The target is a DUF2531 family protein from Chitinibacter.

Target sequence: MLISAALFLAVATIPSPTSERDQLRQSEHMYWRAINTQQIDLWMGKEEVWRLTVSPNCPAWPTGNLTLVTRKGHFKRQQSIVANASDSCRLMRIEPQPGSANHSLPTLKVLTVDVNSPKGNNKP

Starting binder, an 81-residue minibinder: SLSLKELEELRKKRIEELLAKLGAPEWKVSVRAAKEDGKDVLDIRILDSSGKIHPYIVPAYTPRGAIKAVIENTVEDALEN

This is the structural model for those sequences.
């Protein structure tokens, strides 16, 4: 009558598929919450949450809206993002965080600065 | 308050200082104030040592931390090729 313990151990060792991303496409309405000094959760919709991990030695998170730097509407691992009004942090990891979707949508917004080519190449 | 010309010069100087800190003091920087859809923007162009131009349009109120991130990413992109 001890088969149940072996089954639980086998289930615990099954690896999950890799769900980390190298980059994400921004959405028009993003919200954020600080988790700790190196991680935030980013809402791209009410039920779509990603955890972003930044390099050590990042400055404190802002108390208000977060600004992200994007390129062609995307942000990537190994690139700097904005941590606060005067400094930046390198993005190290992007992974889904569906557990955070069970919480209320945060009120603090993410603002983007897209670094693509200038709009309207035919201007005078 | 700063004139548009003073803002251009201040941002240019700050970007030049950052490029020097990042090991690229010879890169050239152009910052021009403009309007885009009725809003004040900065047209930033950075000429790297290979002759490639890295253009950016950002809102005039863009935080310094975001400008810092843009420049850091530009330098890293140039070093990769």
């Amino acid at each position: 009558m001890l088969i149940s313990a072996a089954l639980f151990l086998a289930v615990a060792t099954i690896p999950s598929p890799t769900s980390e991303r190298d980059q994400l496409r921004q959405s028009e309405h993003m919200y954020w919450r600080a988790i700790n000094t190196q991680q935030i959760d980013l809402w791209m919709g009410k039920e779509e949450v990603w955890r972003l991990t930044v390099s050590p030695n990042c400055p404190a998170w802002p108390t208000g809206n977060l600004t992200l730097v994007t390129r062609k509407g995307h942000f990537k691992r190994q690139q700097s993002i904005v941590a606060n009004a005067s400094d930046s942090c390198r993005l190290m990891r992007i992974e889904p965080q569906p557990g955070s979707a069970n919480h209320s949508l945060p009120t603090l917004k993410v603002l983007t600065v897209d670094v693509n080519s200038p709009k309207g190449n035919n201007k005078p | 308050s700063l004139s548009l010309k003073e803002l251009e010069e201040l941002r240019k100087k700050r970007i030049e200082e950052l490029l020097a800190k990042l090991g690229a003091p010879e890169w050239k920087v152009s910052v021009r104030a403009a309007k885009e859809d009725g809003k004040d923007v900065l047209d930033i162009r950075i000429l790297d040592s290979s002759g490639k131009i890295h253009p950016y349009i950002v809102p005039a109120y863009t935080p310094r931390g975001a400008i810092k991130a843009v420049i850091e990413n530009t330098v890293e992109d140039a070093l990769e090729n």

All the structures and binding effects that follow come from computation, not from measurement.

The first mutant, E76R, is predicted to strengthen binding. In the binder's second helix, Glu76 forms a salt bridge with target Arg90. Arginine instead lies against Arg90, despite their like charges, and hydrogen-bonds to target Ser80, while binder Asn73 and Asp77 gain hydrogen bonds to target Gln79. These polar contacts may outweigh the lost bridge. This mutant becomes the parent, the design on which further swaps are made.

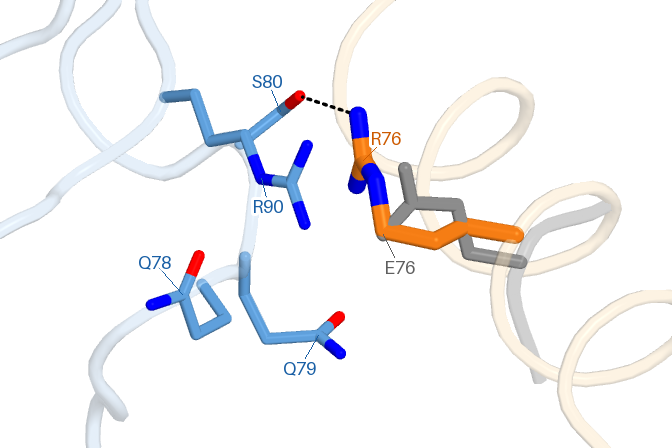
E76R near target Gln79, Ser80 and Arg90, with the old side chain gray, the new one orange and target residues blue. Dashes in these pictures mark polar contacts in a single prediction; the text counts only contacts that most of the models share.

With E72Y/D77R, in the same helix, computed binding goes down sharply. Binder Glu72 hydrogen-bonds to target Ser80 and Ser88, whereas tyrosine only grazes Ser80. Arg77 gives up the bond to target Gln79 and brings positive charge close to target Arg71. Binder Lys68 also loses its salt bridge with target Asp87. Either swap could be responsible.

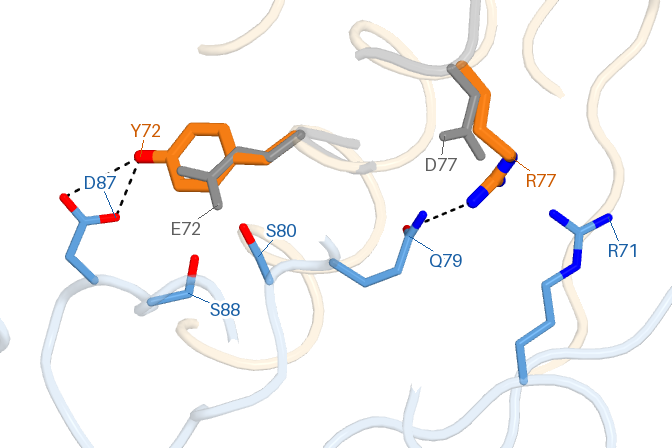
E72Y/D77R with target Arg71, Gln79, Ser80, Asp87 and Ser88.

E36L/A69G/E72D is expected to reduce affinity greatly. Binder position 36, in the first strand, has little target contact either way. Glycine removes the methyl group that binder Ala69 rests on target Ser80, and the shorter Asp72 keeps its charge but loses the serine hydrogen bonds.

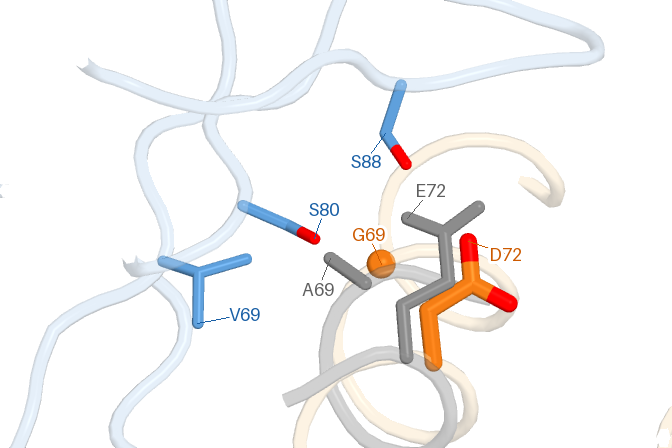
A69G and E72D beside target Val69, Ser80 and Ser88.

For R14Q/P63I, the modelled interaction gets stronger. Position 14, in the binder's first helix, makes no lasting target contact with either side chain. In the loop before the second helix, Pro63 touches target Ala85, and isoleucine extends that contact to Thr67 and Asn84. The broader packing is a plausible explanation, though neither swap is tested alone. Both pass into the parent.

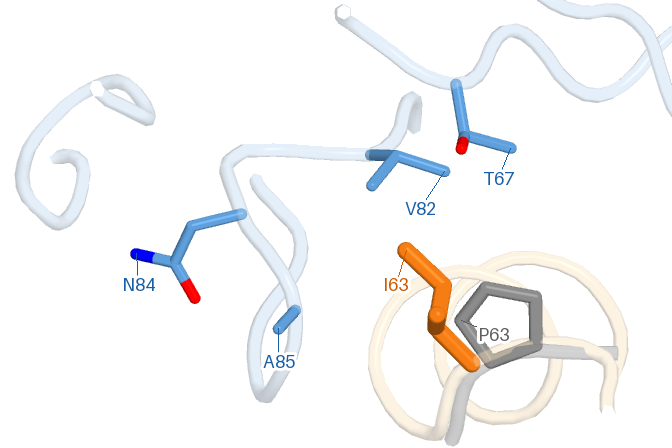
P63I with target Thr67, Val82, Asn84 and Ala85.

E36V/E72Q is predicted to bind far more weakly. The complex can no longer be placed reliably, so there are no new contacts to read. Since the parent's Glu36 has no stable hold on the target, suspicion falls on position 72, where glutamine keeps glutamate's length but lacks its charge.

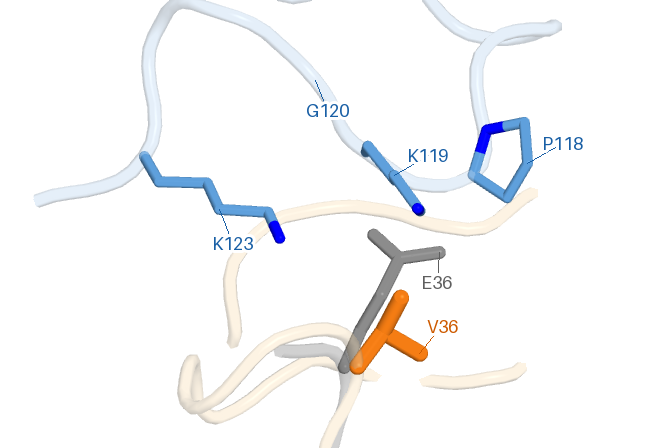
E36V, overlaid on the parent's pose, near target Pro118, Lys119 and Lys123.

D37Y leaves computed binding essentially unchanged. Asp37, in a binder loop, only brushes target Lys123, while tyrosine lies against Pro124, the last target residue. A chain end is often mobile, which may make this contact worth little. The parent keeps Asp37.

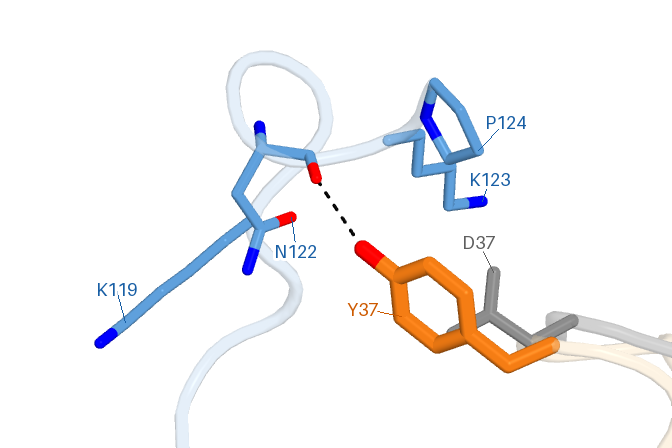
D37Y near target Lys123 and Pro124.

The mutant Y56E/T62V/R64L is expected to enhance affinity. In the binder's third strand, position 56 exchanges packing against target Val115 for a salt bridge with target Arg71. Val62 touches target Val113 as threonine did, but with a wholly nonpolar side chain. Leu64 preserves the backbone hydrogen bond to target Ala85 and rests against Ser86, whose backbone now hydrogen-bonds to binder Lys68. The credit cannot be divided, and all three swaps join the parent.

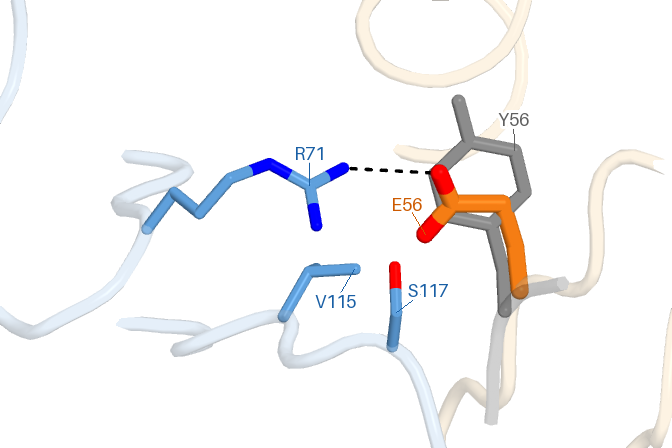
Y56E with target Arg71, Val115 and Ser117.

With E56V/R76E, computed binding goes down. Val56 cannot pair with target Arg71 and hardly reaches Val115. Glu76 recovers its bridge to target Arg90, but the hydrogen bond from position 76 to target Ser80 goes, as does that from binder Asn73 to target Gln79. This agrees with the first mutant, though the swap at 56 may contribute too.

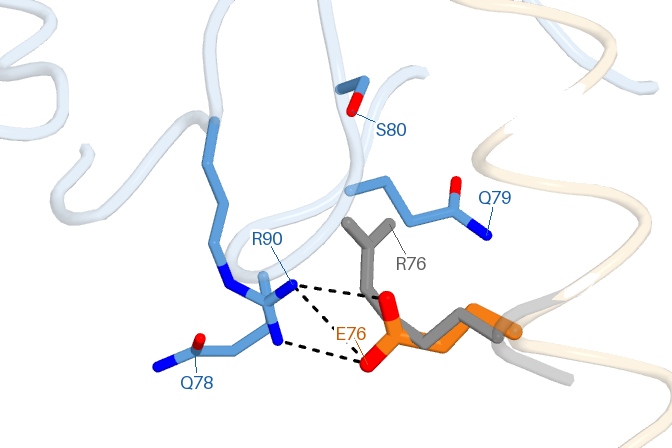
R76E with target Gln78, Gln79, Ser80 and Arg90.

E56Q/G65K/E72K is predicted to weaken binding severely, and yields no trustworthy arrangement of the complex. It removes the charge that pairs with target Arg71 and reverses the one facing the target serines. It also adds a long side chain at binder Gly65, whose backbone bonds to target Ala85, so crowding is another possible cause.

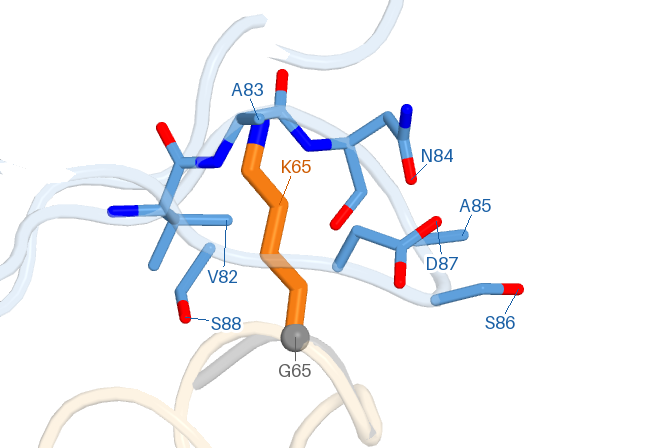
G65K, overlaid on the parent's pose, beside target residues Val82 through Ser88.

For E72D alone, the modelled interaction gets much weaker, and the binder's placement is again uncertain. Aspartate is just one methylene shorter than glutamate, so charge is evidently not enough. The carboxylate probably needs glutamate's full reach to meet target Ser80 and Ser88.

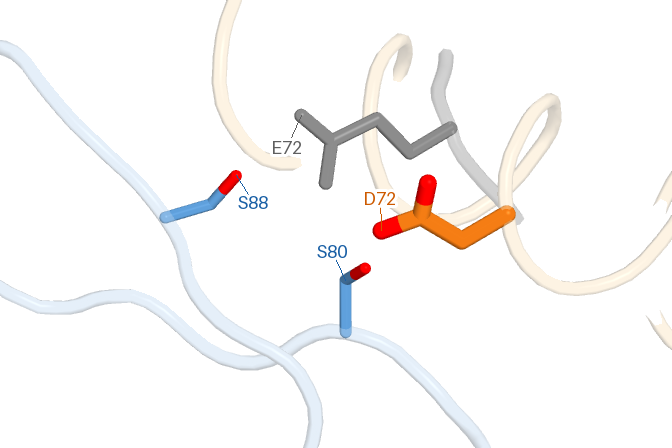
E72D, overlaid on the parent's pose, with target Ser80 and Ser88.

E56Q/I57V/E72H is predicted to bind more weakly. Binder Val57 retains isoleucine's contact with target Pro118, but neutral Gln56 loses the bridge to target Arg71, and His72 only skims the two serines. The lost polar contacts are the likelier cause, although they do not explain why the drop is smaller than with E72D.

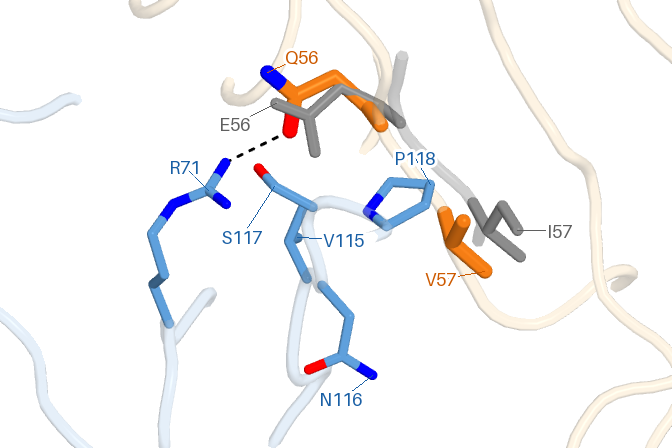
E56Q and I57V near target Arg71, Val115, Asn116 and Pro118.

E56K/E72S/R76I is expected to reduce affinity. Lys56 leans on target Val115 instead of pairing with Arg71. Neither the short Ser72 nor the nonpolar Ile76 keeps its predecessor's hydrogen bonding to target Ser80. Each swap removes a polar interaction, so none can be singled out.

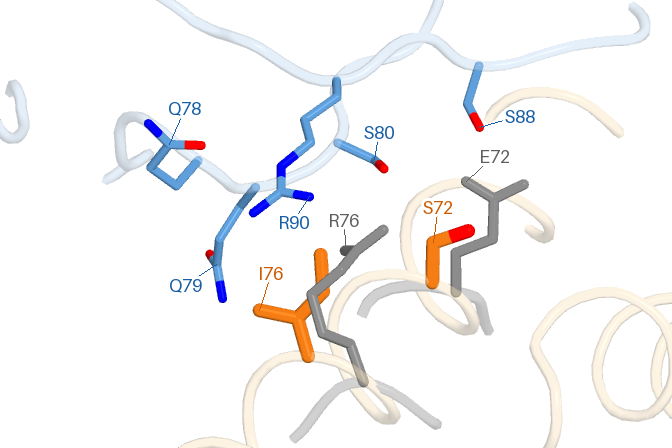
R76I and E72S with target Gln79, Ser80, Ser88 and Arg90.

I63T/A69V makes little difference to predicted binding. Binder Thr63 keeps the contact with target Ala85 but lets go of Thr67. Binder Ala69 sits against target Ser80 and Ile81, and valine reaches the target's Val69 and Val82 as well. A loss and a gain may cancel, or both may be minor. Neither swap is kept.

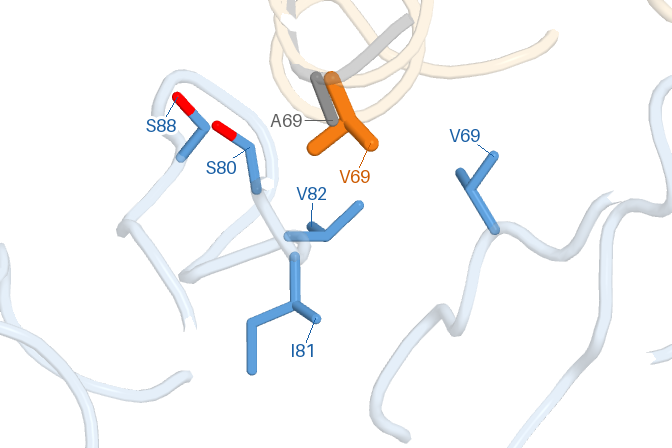
A69V among target Val69, Ser80, Ile81 and Val82.

With A69S, computed binding holds about level. Serine touches target Ser80 and Ile81 just as alanine does, and its hydroxyl finds no hydrogen bond to the target. The site seems to accept a small polar group without rewarding it, and Ala69 stays.

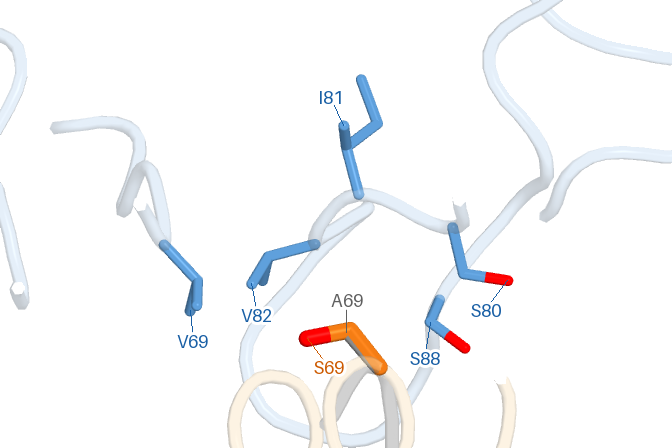
A69S near target Ser80, Ile81 and Ser88.

A69M is predicted to weaken binding. Methionine reaches the same target residues as valine did, but binder Glu72, one helical turn away, no longer nestles against target Ser80. The longer side chain may be crowding that sensitive neighbour.

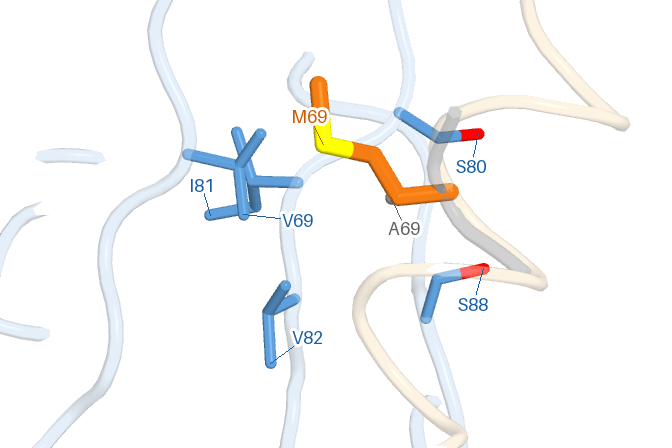
A69M among target Val69, Ser80, Ile81, Val82 and Ser88.

For I57L, the modelled interaction stays much the same. Leucine preserves the contact with target Pro118 and gains a backbone hydrogen bond to target Asn116, while binder Asp43 also comes to touch Pro118. Why these additions bring no benefit is unclear. The parent keeps Ile57.

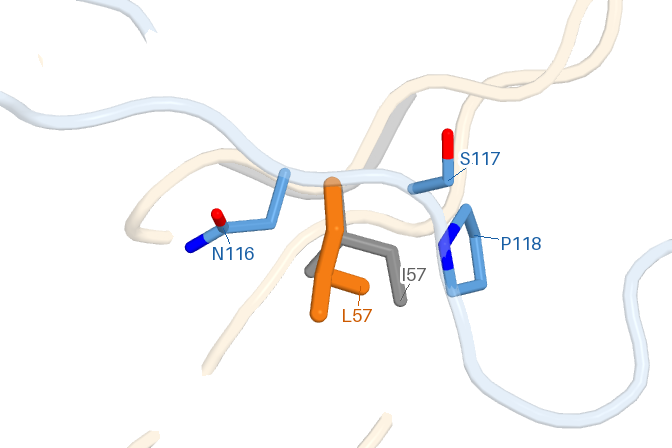
I57L with target Asn116, Ser117 and Pro118.

The best design overall is therefore the parent carrying R14Q/Y56E/T62V/P63I/R64L/E76R. It is predicted to bind far more tightly than the starting binder, and its interface is modelled with confidence.

Final sequence: SLSLKELEELRKKQIEELLAKLGAPEWKVSVRAAKEDGKDVLDIRILDSSGKIHPEIVPAYVILGAIKAVIENTVRDALEN

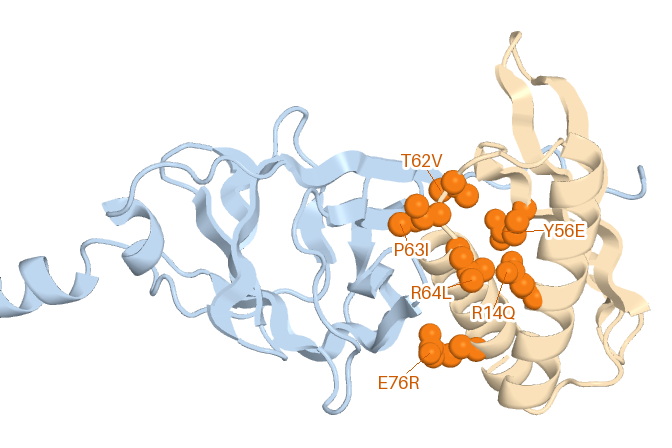
The final complex, with the target pale blue, the binder pale orange and side chains that differ from the start as orange spheres.

What the predictions favor, above all, is a binder helix that hydrogen-bonds to the target's polar strand surface. Binder position 72 calls for glutamate, reaching target Ser80 and Ser88: every mutant that replaces it fares worse, though only aspartate is tested alone. Beside it, binder Asn73 and Asp77 engage target Gln79, and arginine is preferred to glutamate at 76, even next to target Arg90.

At the start of that helix, the favored design bonds the backbones of Leu64 and Gly65 to target Ala85 and pairs Lys68 with target Asp87. Binder position 69 suits a small side chain such as alanine or serine. Binder Glu56 meets target Arg71, while nonpolar binder residues cover the remaining patches: Pro55 and Ile57 on Pro118, Pro59 and Val62 on Val113, Ile63 on Thr67 and Ala85, and Val70 on Val115. Support for the choices at 56 and 62 to 64 comes only from combined swaps.

The predictions argue against shortening or replacing Glu72 and against a long side chain at 69. Less directly, they discourage positive charge facing target Arg71 and bulk at binder position 65. Extra contacts with the target's C-terminal tail bring no computed gain in the mutants tried.